# Redesigning a minibinder for a Streptomyces DNA-binding protein

The target was a DNA-binding protein from an unclassified Streptomyces.

Target sequence: MHTDDQVISIARDMLRTASLHGHKYASDAILAAVAGREAVQGAQATVFTSDTDDMNQLLEGHSVRIEKI

Starting binder sequence: QIIKNPIAQREVQFKDNTIYIERDKDGNIYIYDEKTGKLFRFPSDDKDRFNVLLIQDKDRPIIIAADGKGNLAIFIIN

The two are predicted to dock like this:
């Protein structure tokens, strides 16, 4: 996995659009950015999350399956 | 069932394989590849915030686990 400049840029955009602020969302946003990029490239991605509300906001408009665990 | 008394369990089909994901009461995430018998454990430092990403359309599943305290692990199932 690349946590490169593109993933960081996507994560920052996701946080801004979702109005989620603070360092506690940083790893959520990185993971969501990877998932979103993979989905754009045609991969089937599923995120199992403790907080479906935050993850749904980050991944709004992406074809990523989101499930609570 | 991978572990004793999981508080949550999910299973995902990938081709002819099943991947089990279970969470224990202490917040640890266990991922079991039924076909190979491999068990991966992600001991979270954050019981309240974690995410597990499964990418299923690769030649092999890739699993990324992260918590809210900066712990991240990548598991590639062969």

All structures and binding outcomes here were predicted by computation, not measured in an assay.

## The pairing strand and the loop before it

The first design put aspartate in place of the binder's Phe50, which lay against target Ser50 and Ile69. Taken alone, this variant was predicted to bind less tightly than the starting binder, which remained the running best. The backbone hydrogen bonds to target Ser50 survived, but the ring's packing and some salt bridges from binder Arg49 disappeared, probably explaining the decline.

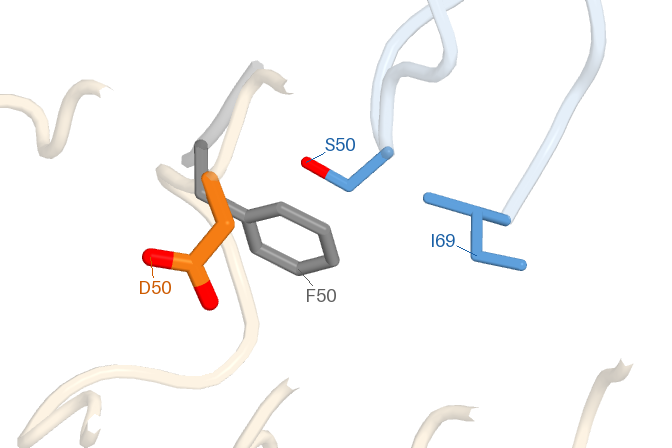
Aspartate (orange) in place of binder Phe50 (gray), with target Ser50 and Ile69 (blue). The close-ups each come from a single predicted structure, whose polar contacts are dashed; only those that persist from model to model count as bonds in the text.

The next design combined asparagine in place of Leu53 with tyrosine in place of Gln56. The leucine had nestled among target Leu31, Val34, Ala35 and Val47, while the glutamine's backbone paired with target Gln44. Predicted binding was far weaker than that of the running best. No reliable bound arrangement emerged. A polar amide probably suited the hydrophobic patch poorly, although either mutation could have contributed.

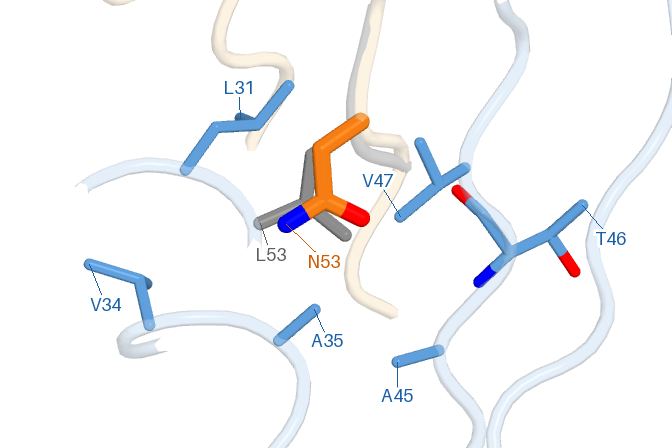
Asparagine in place of binder Leu53, with target Leu31, Val34, Ala35 and Val47.

Aspartate in place of Leu53 changed the residue facing that same patch, with no accompanying mutation. Once it was introduced, the binder became far weaker in the prediction. It could not be placed on the target with confidence, plausibly because burying a charge among nonpolar side chains is costly.

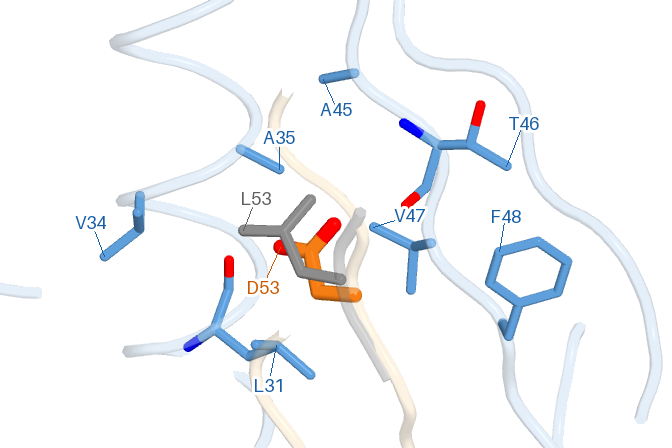
Aspartate in place of binder Leu53, with target Leu31, Val34, Ala35 and Val47.

Tyrosine in place of Asp48 altered a loop residue whose backbone hydrogen-bonded to target Ser50. The computed effect on binding was roughly neutral, and the mutation was not kept. Tyrosine made the same bond, suggesting that the backbone mattered more here than the side chain.

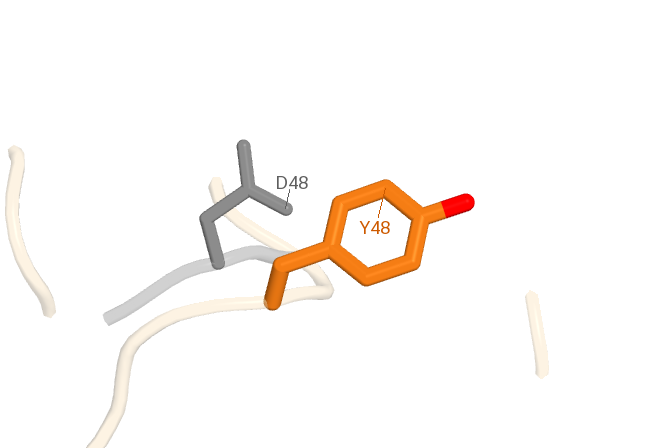
Tyrosine in place of binder Asp48.

Histidine went in place of Arg49, which touched target Tyr25, formed salt bridges with target Asp28, Asp51 and Asp54, and lay near target Lys24. Predicted affinity turned out essentially unchanged, so arginine stayed. Histidine touched and hydrogen-bonded to target Asp28. Relief from repulsion by the lysine may have offset the lost salt bridges.

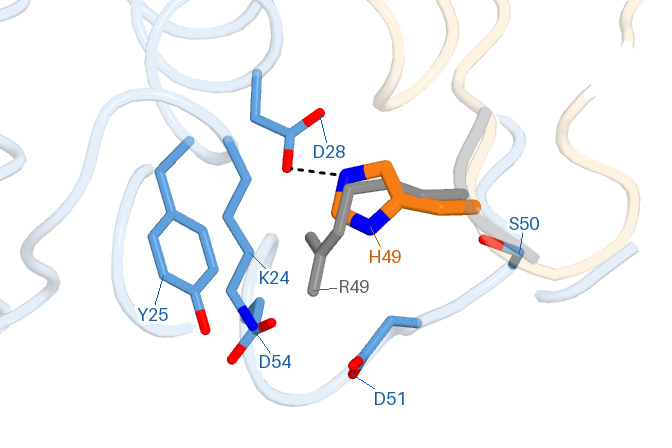
Histidine in place of binder Arg49, with target Lys24, Tyr25, Asp28, Asp51 and Asp54.

## The hydrophobic patch and the neighboring strands

Valine in place of Leu53 shortened the side chain in the target's hydrophobic patch. By itself, this variant was expected to bind about as tightly as the running best, and it was not adopted. Valine lost target Val34 but still reached Leu31, Ala35 and Val47, while binder Ile64 and Ala66 settled against target Leu31. A smaller nonpolar group apparently sufficed.

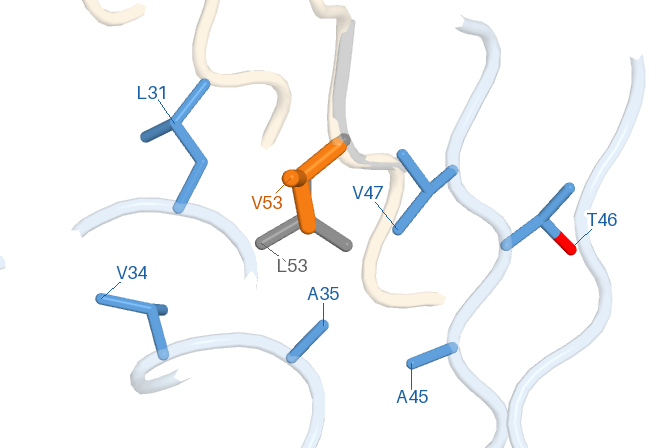
Valine in place of binder Leu53, with target Leu31, Val34, Ala35 and Val47.

Another design put asparagine in place of Ile21, which touched target Phe48 and Ile69, and methionine in place of Leu53 in the hydrophobic patch. Its modelled binding was far weaker than that of the running best. No dependable complex was obtained. Losing isoleucine's nonpolar contacts or accommodating the longer methionine could each have been responsible.

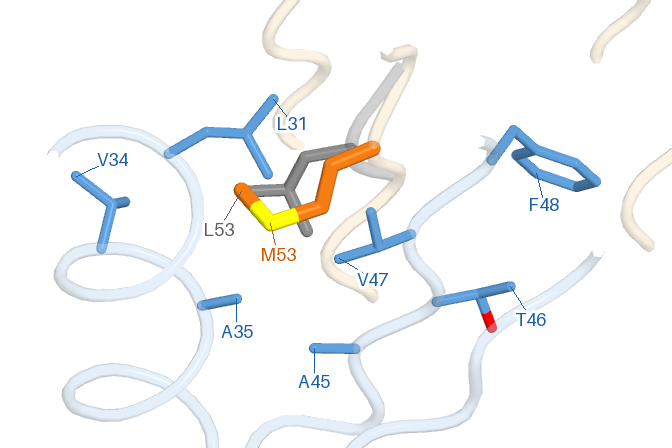
Methionine in place of binder Leu53, with target Leu31, Val34, Ala35 and Val47.

Lysine went in place of Ile64, which rested against target Met1. With this mutation, the binder was predicted to become weaker. Lysine only grazed target Leu31 and Val34, and its charge probably fitted these nonpolar surroundings poorly.

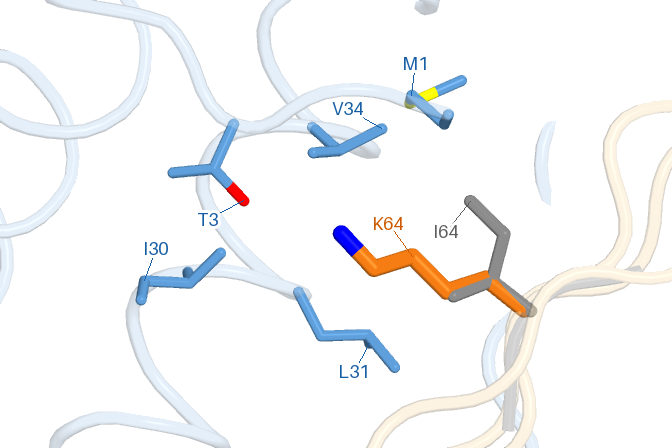
Lysine in place of binder Ile64, with target Met1, Leu31 and Val34.

Proline in place of Arg23 changed a strand residue that only brushed target Ile69. The predicted effect was about neutral, leaving the starting binder as the running best. Proline made no lasting target contact, and binder Ala8 lost its packing against target Ile69, so these peripheral contacts seemed to contribute little.

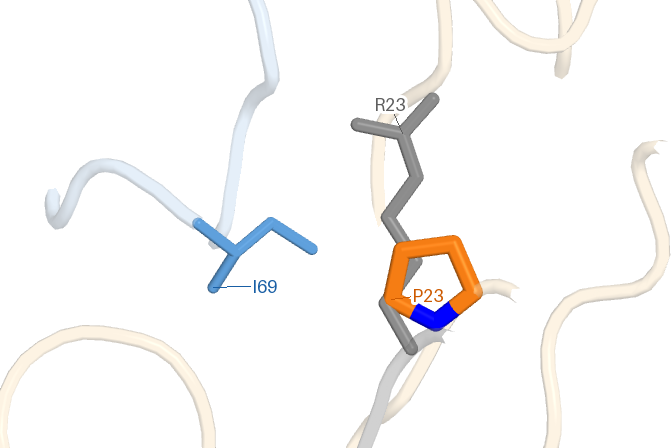
Proline in place of binder Arg23, with target Ile69.

## The edges of the interface

Arginine went in place of Asp57, a loop residue with no persistent target contact. Computed affinity turned out higher, and this design became the running best. Arginine formed a salt bridge with target Glu38, and binder Gln56 now packed against target Gln44. Offering a positive charge to the nearby glutamate was the likely benefit.

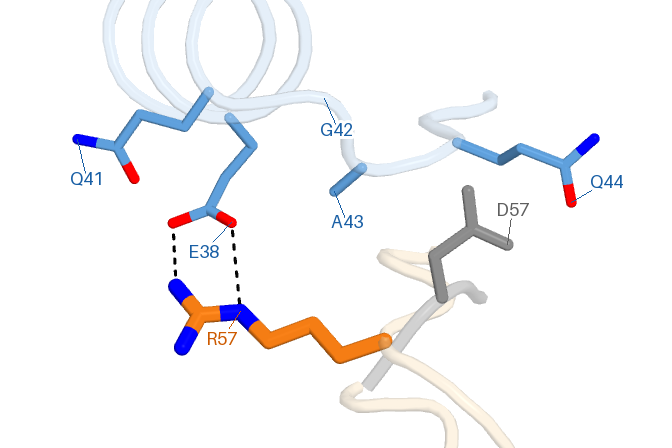
Arginine in place of binder Asp57, with target Glu38, Gln41 and Gln44.

The following design put lysine in place of Arg23, at the fringe of target Ile69, and alanine in place of Arg57, the partner of target Glu38. This variant was predicted to bind far less tightly than the running best. Neither new residue held a target contact. The bridge to Glu38 vanished, as did one between binder Arg10 and target Glu67. Both losses plausibly contributed, but the mutations were not tested separately.

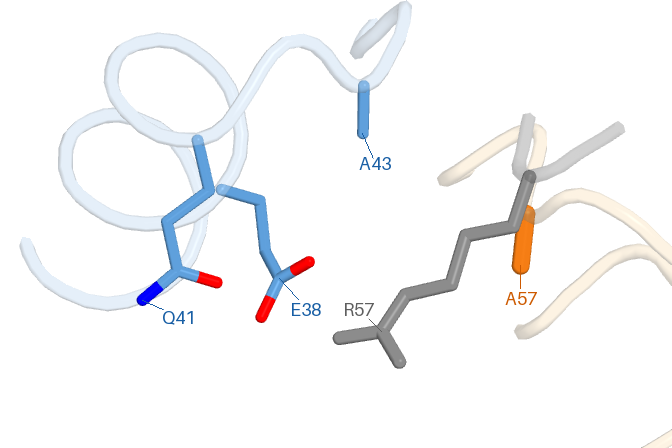
Alanine in place of binder Arg57, with target Glu38, Gln41 and Ala43.

Arginine went in place of Gln56, which packed against target Gln44 and paired with its backbone. Binding was computed to be far weaker than that of the running best. Arginine preserved those contacts, although binder Asp48 lost its bond to target Ser50 and binder Asn51 its packing on target Thr49. Other contacts were gained, leaving the size of the decline unexplained.

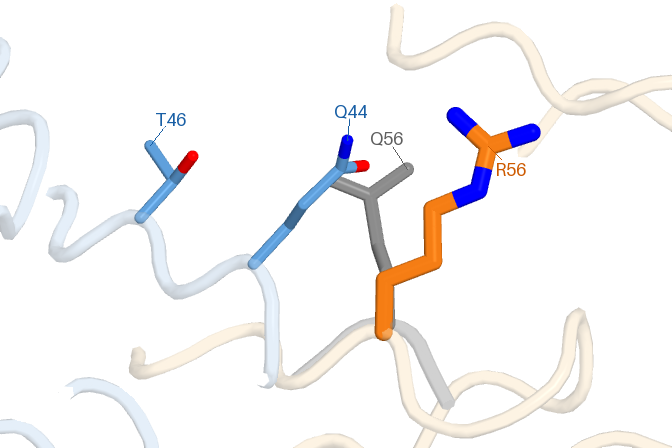
Arginine in place of binder Gln56, with target Gln44 and Thr46.

Aspartate in place of Glu11 shortened a residue in glancing contact with target Arg65. Once it was introduced, the modelled binder became weaker. Aspartate had no stable target contact, and binder Asn51 lost its packing on target Thr49. Shorter reach may have mattered, though the contacts offered little explanation.

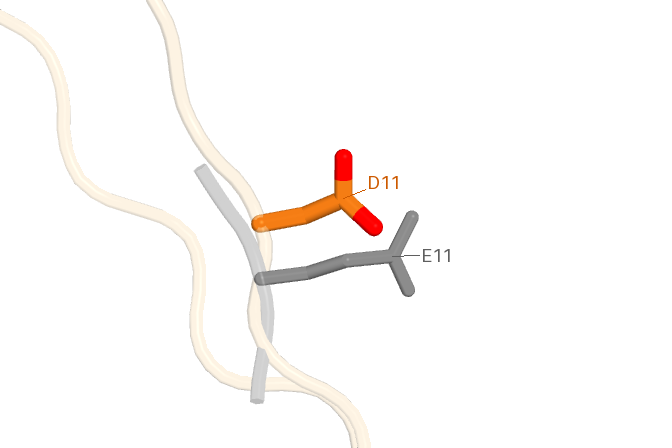
Aspartate in place of binder Glu11.

## The two faces of the pairing strand

Glutamine in place of Leu53 was combined with tryptophan in place of Ile74. The leucine had touched target Leu31, Val34 and Ala35, and the isoleucine target Met1. The predicted effect on binding was strongly unfavorable. Glutamine stayed in the patch and hydrogen-bonded to the backbone of target Leu31, while tryptophan retained the Met1 contact. That bond may not have repaid the burial of an amide, but tryptophan's bulk was another possible cause.

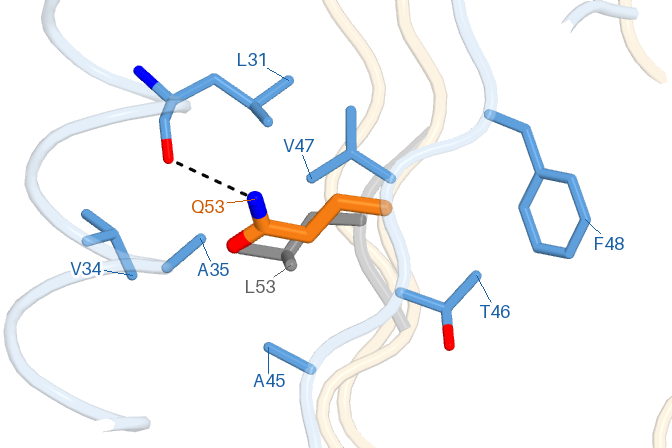
Glutamine in place of binder Leu53, with target Leu31, Val34, Ala35 and Val47.

Next came tyrosine in place of Phe50, which lay on target Ser50 and Ile69, with valine in place of Asn51, which touched target Leu31 and hydrogen-bonded to target Asp28 and Thr49. Predicted affinity rose, and both mutations joined Arg57 in the running best. Tyrosine kept the ring's contacts and added a hydrogen bond to the backbone of target Ile69. Valine gave up the polar bonds and packed against target Leu31 and Met55, while binder Ile64 and Ala66 also met Leu31. Either mutation could have supplied the gain.

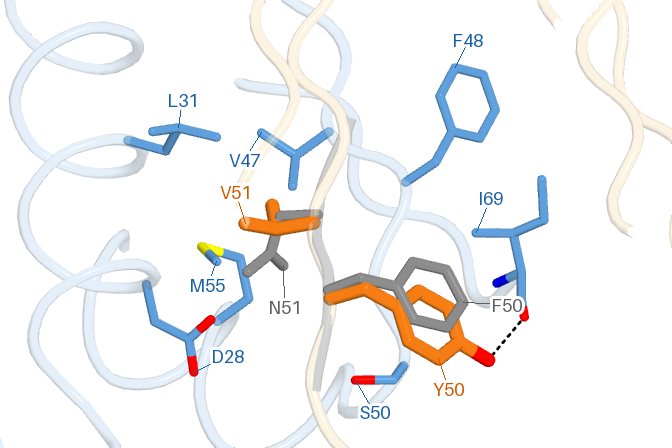
Tyrosine and valine in place of binder Phe50 and Asn51, with target Asp28, Leu31, Ser50, Met55 and Ile69.

Tyrosine in place of Arg10 came with methionine in place of Val52. The arginine had lain across target Phe48 and Ile69, bridged to target Glu67 and bonded to the backbone of target Lys68; the valine's backbone paired with target Phe48. This variant was expected to bind far less tightly than the running best. Both new side chains touched Phe48, but the salt bridge disappeared, binder Val12 left target Phe48, and binder Ile21 left target Ile69. Lost charge pairing or crowding may have been responsible.

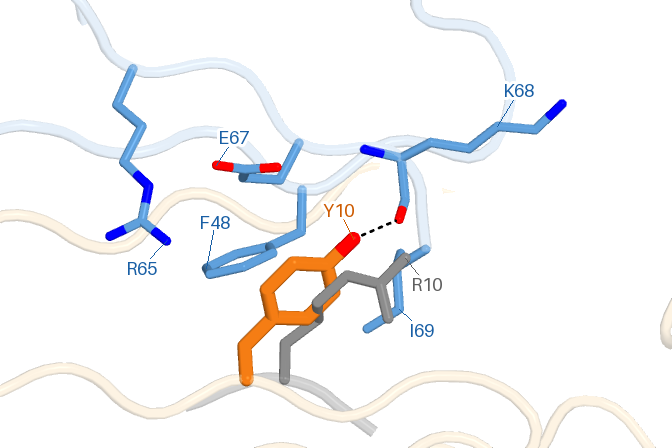
Tyrosine in place of binder Arg10, with target Phe48, Glu67, Lys68 and Ile69.

Valine went in place of Leu54, whose backbone paired with target Thr46. Modelled binding was stronger than that of the running best, so the mutation was carried forward. Valine kept the pairing and packed against target Phe48, while binder Val12 reached target Thr46 and the backbone of binder Glu11 bonded to target Arg65. Beta-branched residues favor strands, which may have helped seat this one.

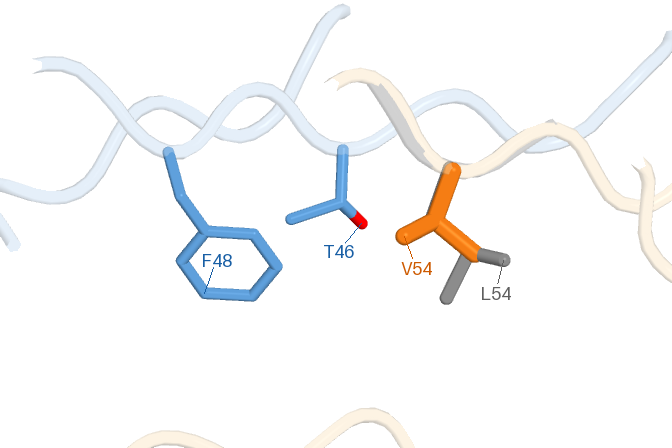
Valine in place of binder Leu54, with target Thr46 and Phe48.

Asparagine in place of Val51, which touched target Leu31, restored the starting residue. With it, the binder was predicted to become neither appreciably tighter nor weaker, and valine stayed. Hydrogen bonds to target Asp28 and Thr49 returned, perhaps balancing losses such as binder Ile64's contact with target Leu31. This hinted that binder Tyr50 had supplied more of the earlier joint gain.

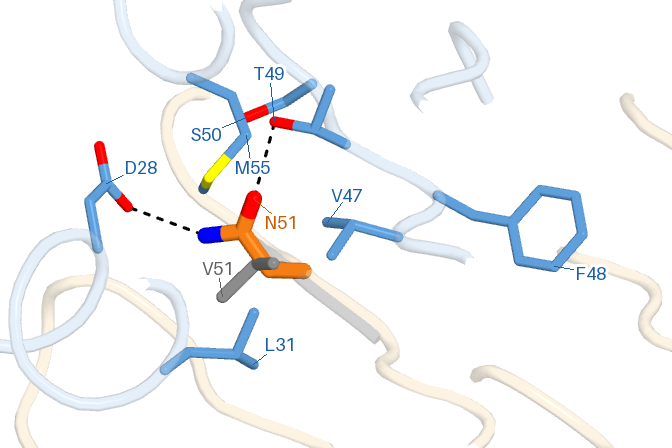
Asparagine in place of binder Val51, with target Asp28, Leu31 and Thr49.

## The whole interface

The best design carried Tyr50, Val51, Val54 and Arg57, and was predicted to bind far more tightly than the starting binder.

Final binder sequence: QIIKNPIAQREVQFKDNTIYIERDKDGNIYIYDEKTGKLFRFPSDDKDRYVVLVIQRKDRPIIIAADGKGNLAIFIIN

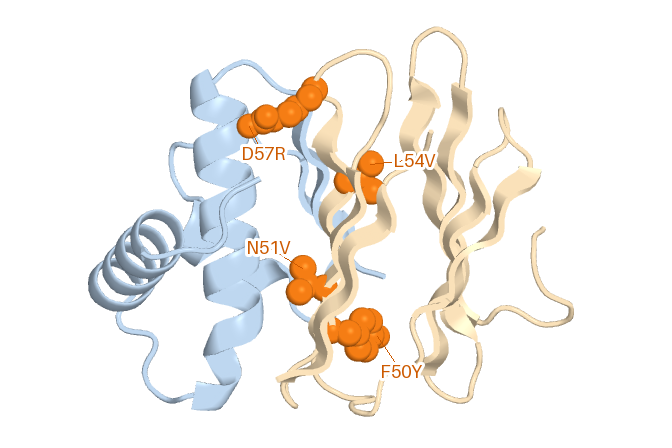
The final complex, with the target pale blue, the binder pale orange and the mutated side chains as orange spheres.

The predictions favored a binder strand, residues 50 to 56, whose backbone paired with target Ser50, Phe48, Thr46 and Gln44. Along it, they favored an aromatic residue at 50 against target Ile69, leucine or valine at 53 in the patch around target Leu31, and valine at 54 beside target Phe48. Position 51 accepted valine or asparagine.

Around that strand, the preferred design had arginine at 57 facing target Glu38 and nonpolar isoleucine at 64 against target Met1. Binder Arg10 and Ile21 covered target Phe48 and Ile69 and seemed worth keeping, although neither was mutated alone. Binder positions 23, 48 and 49 tolerated the single mutations tried.

The predictions argued against aspartate at binder positions 11, 50 or 53, arginine at 56 and lysine at 64. Amides at 53 and alanine at 57 were also suspect, on the less direct evidence of paired mutations.